# Substitutions in a nanobody designed against Escherichia coli dihydrofolate reductase type 1

A helical serine stood out at the binding site on Escherichia coli dihydrofolate reductase type 1, since both CDR2 and CDR3 of the starting nanobody met it. All complexes described here were computed, and effects on binding were estimated from those models rather than measured.

Target sequence: MKLSLMVAISKNGVIGNGPDIPWSAKGEQLLFKAITYNQWLLVGRKTFESMGALPNRKYAVVTRSSFTSDNENVLIFPSIKDALTNLKKITDHVIVSGGGEIYKSLIDQVDTLHISTIDIEPEGDVYFPEIPSNFRPVFTQDFASNINYSYQIWQKG

Starting nanobody: QVQLQESGGGLVQAGGSLRLSCTTSGRTSSIDVVSWFRQAPGEEREFVGAINLYGGNTYYADSVKGRFTISRDNAKNTFYLQMNSLKTEDTAVYYCAARLEGWISTREEFYDYWGQGTQVTVSS

Here is the predicted structure of the unmutated complex.
């Protein structure tokens, strides 16, 4: 089973401030929608609550709480380990989609990174972990918007 | 564009209930999030709660969690804020707001369209 990771990161490494993403870059959500179309997403409960259950995706939500969902496209697991063990039985590809604890736990196990770097330096309290030194960028596309952003694909190699 | 109109405000006794409505019109298919904010006299506007239009996920400020519920009537493009166990501290002008692109946010500057507000007064 291949693991990919998708994240939007500020220039100073921030991915969150309390419950919020501390920016709004117009168009960046369209990249997320395109890359995650018809994919399994692995997310923490708090991120899933903010993101919502987009159509044409399936979600593995990790939580130790009593969170439930009546959505047939949402599976709930008590741990990352349990989620990955069960996902291997039903899909060849999973996209790790946050939050910070999920990224930190899995970044050393992922094969591909989809990174949008947002041209802003906000205050925040959730940071993306350091990208392992065996990753290299293999694709870059810049976007002009109200806040510019640069999308990159990174692979191990 | 998107227009929002709140209704259902009024005077209610502490411990009582009230339901606010937010009717959306215009290009409503582009809305990702509908949120409720409130502003008491002399205070900054504060987040109350929001609903993500993809799957109906909700999020609430700690001060209202367990007492307030947001719901949607898809047939009428109408969103509700059910307020139970009301306290005098809930007295405020309540606003609904729409975000066209993004996730739920507690920050008012990320919402693109706003209603005019409706007054809720909770008497002791």
């Amino acid at each position: 089973m291949k693991l990919s990771l998708m994240v939007a990161i500020s220039k100073n490494g921030v991915i969150g401030n309390g419950p919020d993403i501390p920016w709004s870059a117009k168009g960046e959500q369209l990249l997320f929608k395109a890359i995650t179309y018809n994919q399994w997403l692995l997310v923490g409960r708090k991120t899933f609550e903010s993101m919502g259950a987009l159509p044409n995706r399936k979600y593995a939500v990790v939580t130790r709480s009593s969170f439930t969902s009546d959505n047939e496209n949402v599976l709930i697991f008590p741990s990352i380990k349990d989620a990955l063990t069960n996902l291997k039985k039903i899909t060849d590809h999973v996209i790790v989609s946050g939050g910070g604890e999920i990224y930190k736990s899995l970044i050393d196990q992922v094969d591909t990174l989809h990174i949008s770097t947002i041209d802003i330096e906000p205050e925040g309290d959730v940071y993306f972990p350091e990208i392992p030194s065996n990753f290299r960028p293999v694709f870059t596309q810049d976007f002009a918007s109200n806040i510019n952003y640069s999308y990159q694909i990174w692979q191990k190699g | 564009q998107v227009q929002l109109q709140e209704s259902g405000g009024g005077l209610v006794q502490a411990g009582g209930s009230l339901r606010l409505s937010c009717t959306t019109s215009g290009r409503t298919s582009s809305i990702d999030v509908v949120s409720w904010f409130r502003q008491a006299p002399g205070e900054e506007r504060e987040f109350v709660g929001a609903i993500n239009l993809y799957g109906g996920n909700t999020y609430y400020a700690d001060s209202v969690k367990g007492r307030f519920t947001i719901s949607r009537d898809n047939a009428k493009n109408t969103f509700y804020l059910q307020m139970n166990s009301l306290k005098t501290e809930d007295t405020a002008v309540y606003y609904c707001a729409a975000r066209l692109e993004g996730w739920i946010s507690t920050r008012e500057e990320f919402y693109d369209y706003w209603g005019q507000g409706t007054q809720v007064t909770v008497s002791s």

Numbering runs sequentially along each chain, not by an antibody scheme. Every substitution was made in the nanobody, and each round was compared with the parent, the best design up to that point.

## Round 1

Asparagine was put in place of Tyr54, a CDR2 residue that lay against target Leu54 and Pro55 and shared a backbone hydrogen bond with Ala53. The predicted effect was positive, and the variant became the parent. Asn54 kept the bond and the Leu54 contact but no longer reached Pro55. These contacts did not explain the gain.

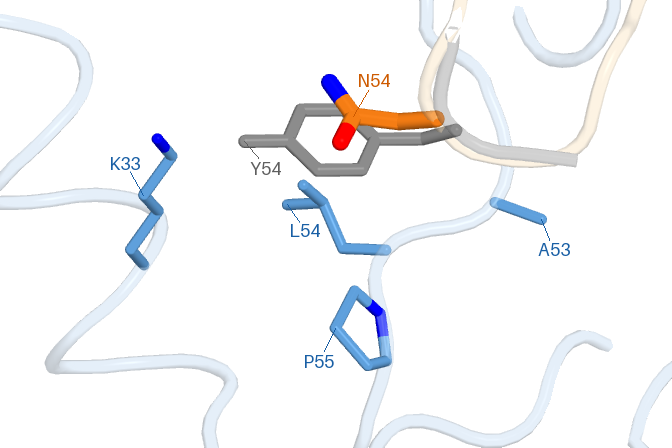
Asparagine (orange) in place of Tyr54 (gray), with target Lys33, Ala53, Leu54 and Pro55 in blue. Throughout, dashed lines are the polar contacts of just the one model drawn; the text goes by what most predictions agree on, which may be fewer bonds.

## Round 2

In CDR3, arginine was tried in place of Trp103, whose ring touched target Ile21, Thr47, Ser50 and Met51. Predicted binding was essentially unchanged, so the parent stayed. Arg103 retained all but the Thr47 contact, suggesting that its long side chain could cover much of the same surface.

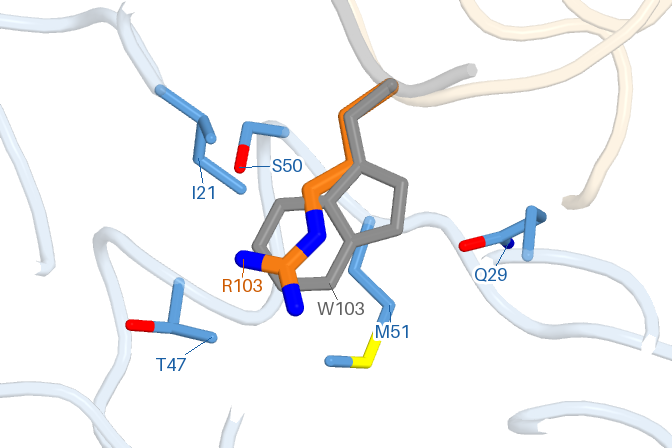
Arginine in place of Trp103, with target Ile21, Gln29, Thr47, Ser50 and Met51.

## Round 3

This round combined threonine in place of Val33, glycine in place of Asn57 and arginine in place of Trp103. Val33, in CDR1, had no stable target contact. Asn57 touched target Glu49 and bonded to the Phe48 backbone, while Trp103 covered the patch around target Ile21 and Met51.

The variant was predicted to bind more tightly, and all three substitutions were carried forward. Thr33 stayed out of contact, Arg103 behaved as before, and Gly57 formed a backbone hydrogen bond with target Glu49. Glycine may have let the main chains approach more closely, although its contribution was not isolated.

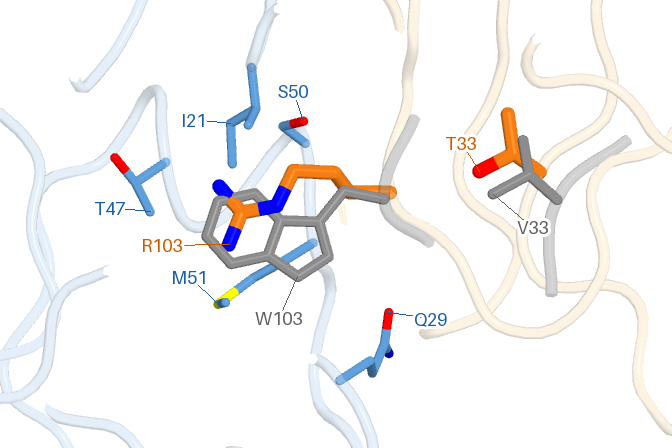
Arginine in place of Trp103 and threonine in place of Val33, with target Ile21, Ser50 and Met51.

## Round 4

Phenylalanine was introduced in place of both Asn52 and Ile104, with glutamate in place of Asn54. Asn52 had bonded to the target backbone at Ser50 and Met51, Asn54 at Ala53, and Ile104 at Ser50.

The predicted effect was strongly negative, and the set was discarded. The rings made packing contacts and Glu54 formed a salt bridge with target Lys33, but those hydrogen bonds vanished, as did that of binder Gly57. The new contacts probably could not replace this network.

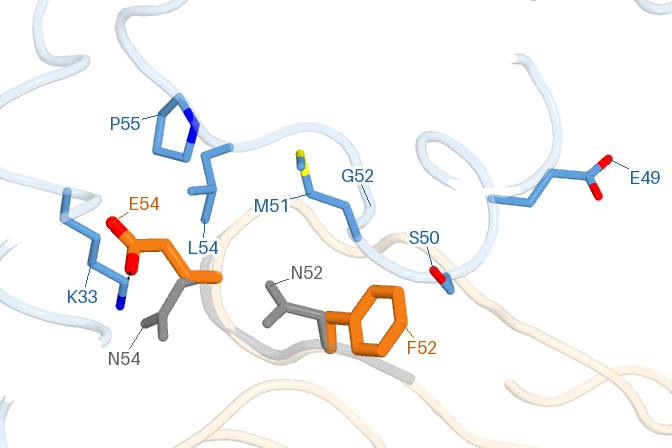
Phenylalanine in place of Asn52 and glutamate in place of Asn54, with the parent overlaid on the new pose near target Lys33, Ser50 and Met51.

## Round 5

Leucine went in place of Tyr59, a CDR2 residue resting on target Pro19. A slightly positive predicted effect made this the new parent. Leu59 met the same proline, whose nonpolar ring apparently did not need an aromatic partner.

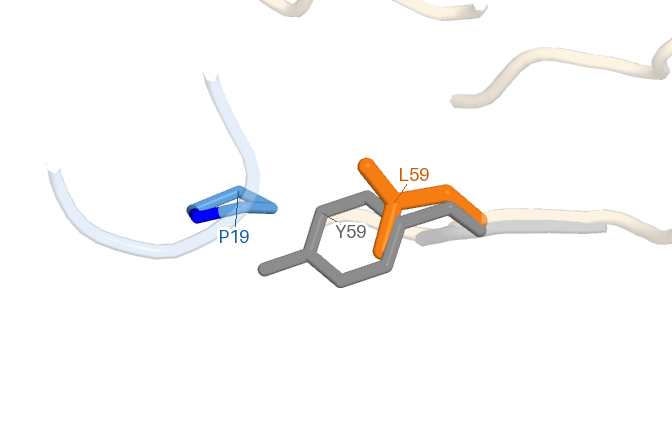
Leucine in place of Tyr59, beside target Pro19.

## Round 6

Leucine was put in place of Gly102, which only grazed target Gln29 from CDR3. The variant was predicted to bind slightly more tightly and was adopted. Leu102 nestled against target Gln29, Phe32, Lys33 and Leu54, and its backbone bonded to Gln29. Burial of nonpolar surface likely helped, perhaps offset by the loss of a salt bridge between binder Glu101 and target Lys33.

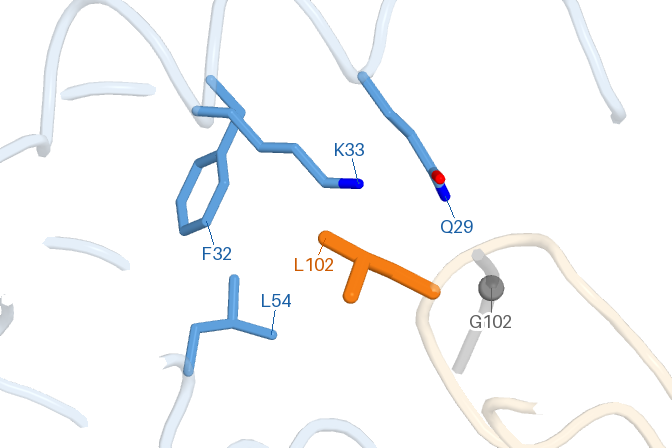
Leucine in place of Gly102, with target Gln29, Phe32, Lys33 and Leu54.

## Round 7

Tyrosine was reintroduced in place of Asn54, which touched target Gly52 and bonded to Ala53. The predicted effect was neutral, and asparagine stayed. Tyr54 kept both interactions and reached target Leu54 and Pro55 again. The earlier advantage of asparagine thus seemed to depend on the surrounding sequence.

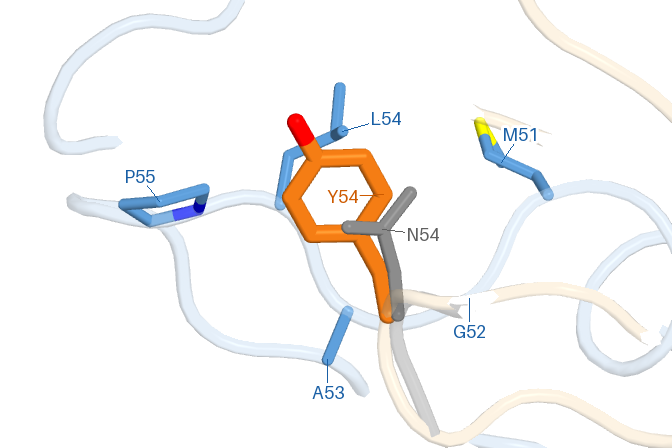
Tyrosine in place of Asn54, with target Gly52, Ala53, Leu54 and Pro55.

## Round 8

Tyrosine was tried in place of Gly57, the backbone partner of target Glu49. This variant was predicted to bind far more weakly and was dropped. The ring touched target Phe48, Glu49, Gly52 and Phe67, but the backbone bond disappeared, and binder Asn52 lost its bonds to target Ser50 and Met51. The added bulk probably displaced CDR2.

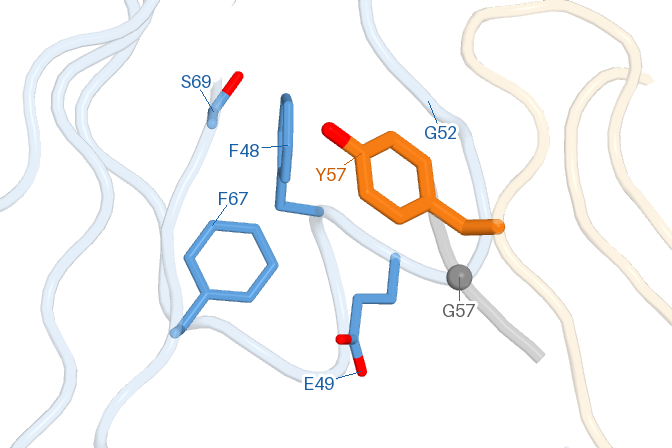
Tyrosine in place of Gly57, with target Phe48, Glu49, Gly52 and Phe67.

## Round 9

Serine went in place of Phe110, a CDR3 residue lying across target Pro22, Trp23 and Ser24. The predicted effect was negative, so phenylalanine was retained. Ser110 made no lasting target contact, presumably being too short and polar to cover this loop.

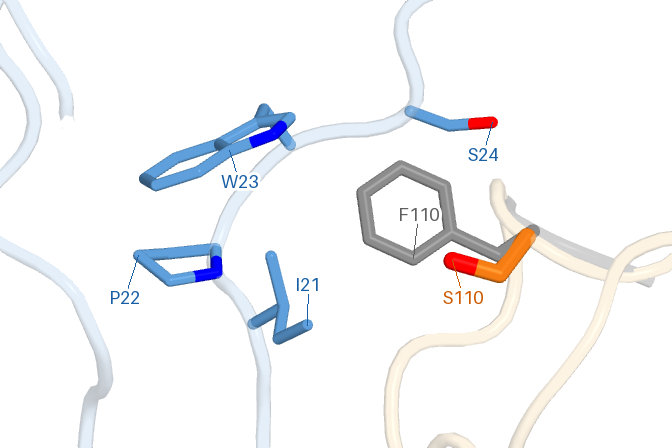
Serine in place of Phe110, with target Pro22, Trp23 and Ser24.

## Round 10

Asparagine was put in place of Ser105, which only brushed target Asp20. Predicted binding held level, and the parent was kept. Asn105 leaned on Asp20 and bonded to the backbone of target Ile21. The new bond may only have repaid the cost of removing water from the amide.

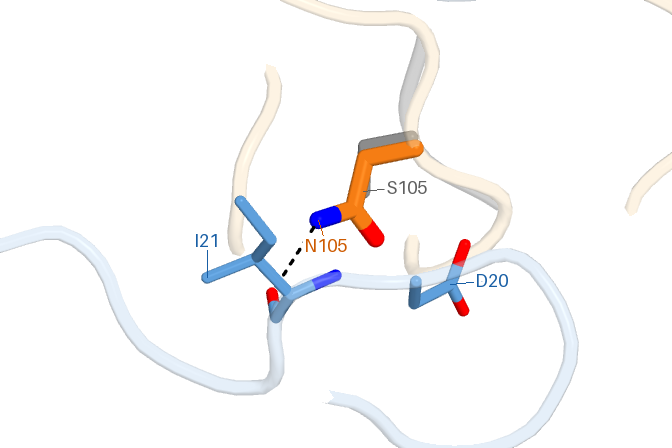
Asparagine in place of Ser105, with target Asp20 and Ile21.

## Round 11

The substitutions were phenylalanine in place of Asn52, aspartate in place of Gly56 and glycine in place of Leu102. Asn52 had bonded to target Ser50 and Met51, Gly56 had skimmed target Phe48, Glu49 and Gly52, and Leu102 had covered the patch around target Phe32.

Much weaker binding was predicted, and none was kept. Phe52 touched Met51 without the hydrogen bonds, while Asp56 and Gly102 made only marginal contact. Binder Asn54 and Gly57 also lost their backbone bonds, so both a rearranged CDR2 and reduced CDR3 packing may have contributed.

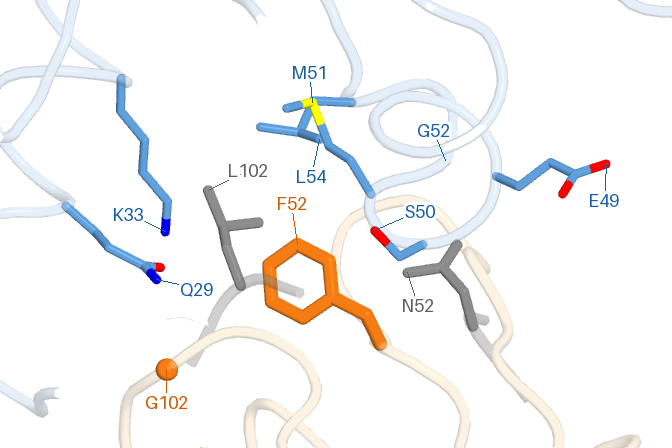
Phenylalanine in place of Asn52 and glycine in place of Leu102, with target Gln29, Lys33, Ser50 and Met51.

## Round 12

Asparagine was tried in place of Thr106, which sat against target Asp20 and bonded to it through both backbone and hydroxyl. The predicted effect was strongly negative, leaving the parent unchanged. Asn106 scarcely reached target Pro19 and Asp20, and new links to Asp20 from binder Ser105 and Arg107 did not compensate. The longer amide probably could not reproduce the hydroxyl's geometry.

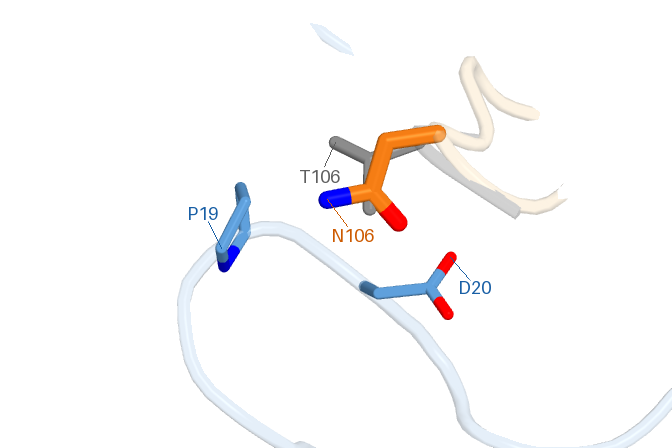
Asparagine in place of Thr106, with target Pro19 and Asp20.

## Round 13

This variant had phenylalanine in place of Asn52, isoleucine in place of Glu101 and leucine in place of Ile104. Asn52 had bonded to target Ser50 and Met51, Glu101 to target Ser24, and Ile104 to Ser50. It was predicted to bind far more weakly and was set aside. No reliable binding arrangement emerged, so new contacts could not be assigned or any one substitution blamed.

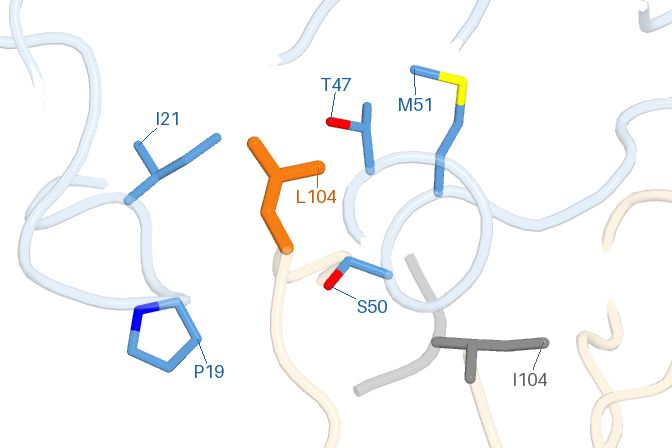
Leucine in place of Ile104, with the parent overlaid on the new pose near target Pro19, Ile21 and Ser50.

## Round 14

Leucine in place of Gly55 was combined with asparagine in place of Ile104 and valine in place of Phe110. Gly55 had lightly touched target Phe48 and Gly52, Ile104 had held target Ser50, and Phe110 had covered target Pro22 to Ser24. The predicted effect was strongly negative, and the parent stood. The modelled complex was too uncertain to interpret, although round 9 suggested that losing Phe110 played a part.

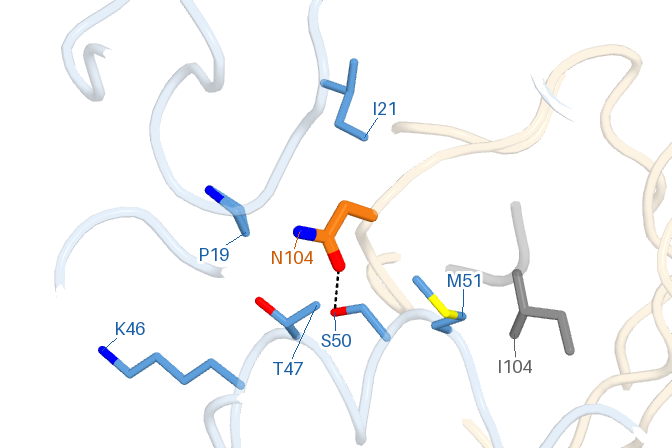
Asparagine in place of Ile104, with the parent overlaid on the new pose near target Pro19, Thr47 and Ser50.

## Round 15

Leucine went in place of Ile31, glutamate in place of Asn54 and glycine in place of Leu102. Ile31, in CDR1, had no persistent target contact, Asn54 met target Gly52 and Ala53, and Leu102 covered the patch around target Phe32.

Weaker binding was predicted, and the set was rejected. The nanobody shifted, with Glu54 pairing with target Lys33 and neither Leu31 nor Gly102 engaged. Binder positions 52, 54 and 57 lost their bonds to the target backbone. As in round 4, the salt bridge apparently did not offset the losses.

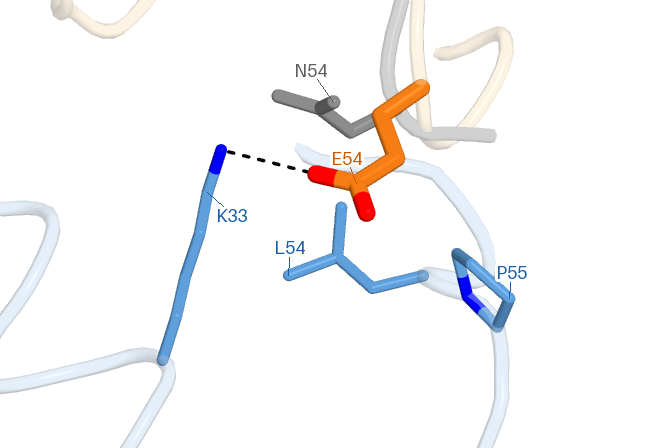
Glutamate in place of Asn54, with the parent overlaid on the new pose near target Lys33, Leu54 and Pro55.

## Round 16

Serine was tried in place of Thr106, the partner of target Asp20. No appreciable change in binding was predicted, and threonine stayed. Ser106 lost the packing contact but preserved the backbone and side-chain hydrogen bonds. Together with round 12, this suggested that the hydroxyl mattered more than the methyl group.

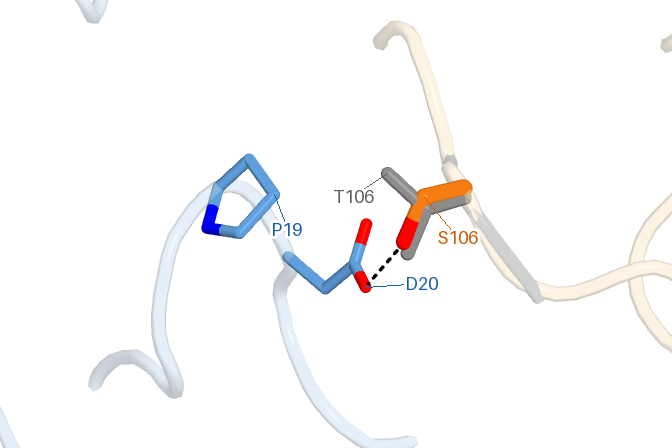
Serine in place of Thr106, with target Pro19 and Asp20.

## The best design and the target's preferences

The best design arose in round 6 and was predicted to bind far more tightly than the starting nanobody, with a confidently modelled interface. Its new residues were Thr33, Asn54, Gly57, Leu59, Leu102 and Arg103.

Final nanobody: QVQLQESGGGLVQAGGSLRLSCTTSGRTSSIDTVSWFRQAPGEEREFVGAINLNGGGTLYADSVKGRFTISRDNAKNTFYLQMNSLKTEDTAVYYCAARLELRISTREEFYDYWGQGTQVTVSS

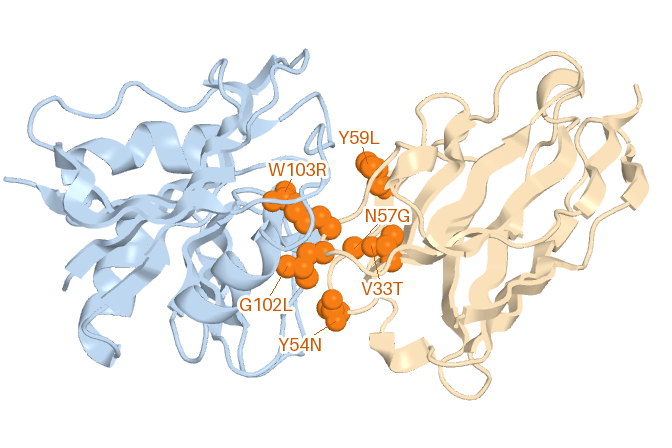
The final complex, with the target pale blue, the nanobody pale orange and side chains that differ from the start as orange spheres.

The predictions favored hydrogen bonds to the target backbone from Glu49 to Ala53, supplied by the binder's Asn52 amide and the main chains of Asn54, Gly57 and Ile104. They also favored a short hydroxyl side chain at binder position 106, facing target Asp20. Nonpolar residues suited the surrounding patches, with Phe110 on target Pro22 to Ser24 and, for smaller gains, Leu59 on target Pro19 and Leu102 beside target Phe32. Binder position 103 accepted tryptophan or arginine, 105 serine or asparagine, and 54, in the final background, asparagine or tyrosine.

The predictions disfavored a bulky ring at binder position 57, asparagine at 106 and serine at 110. Variants replacing Asn52 or Ile104, or introducing Glu54, also fared poorly, though always alongside other substitutions. Extra packing or salt bridges were not favored when they came at the expense of the bonds to the target's Glu49 to Ala53 backbone.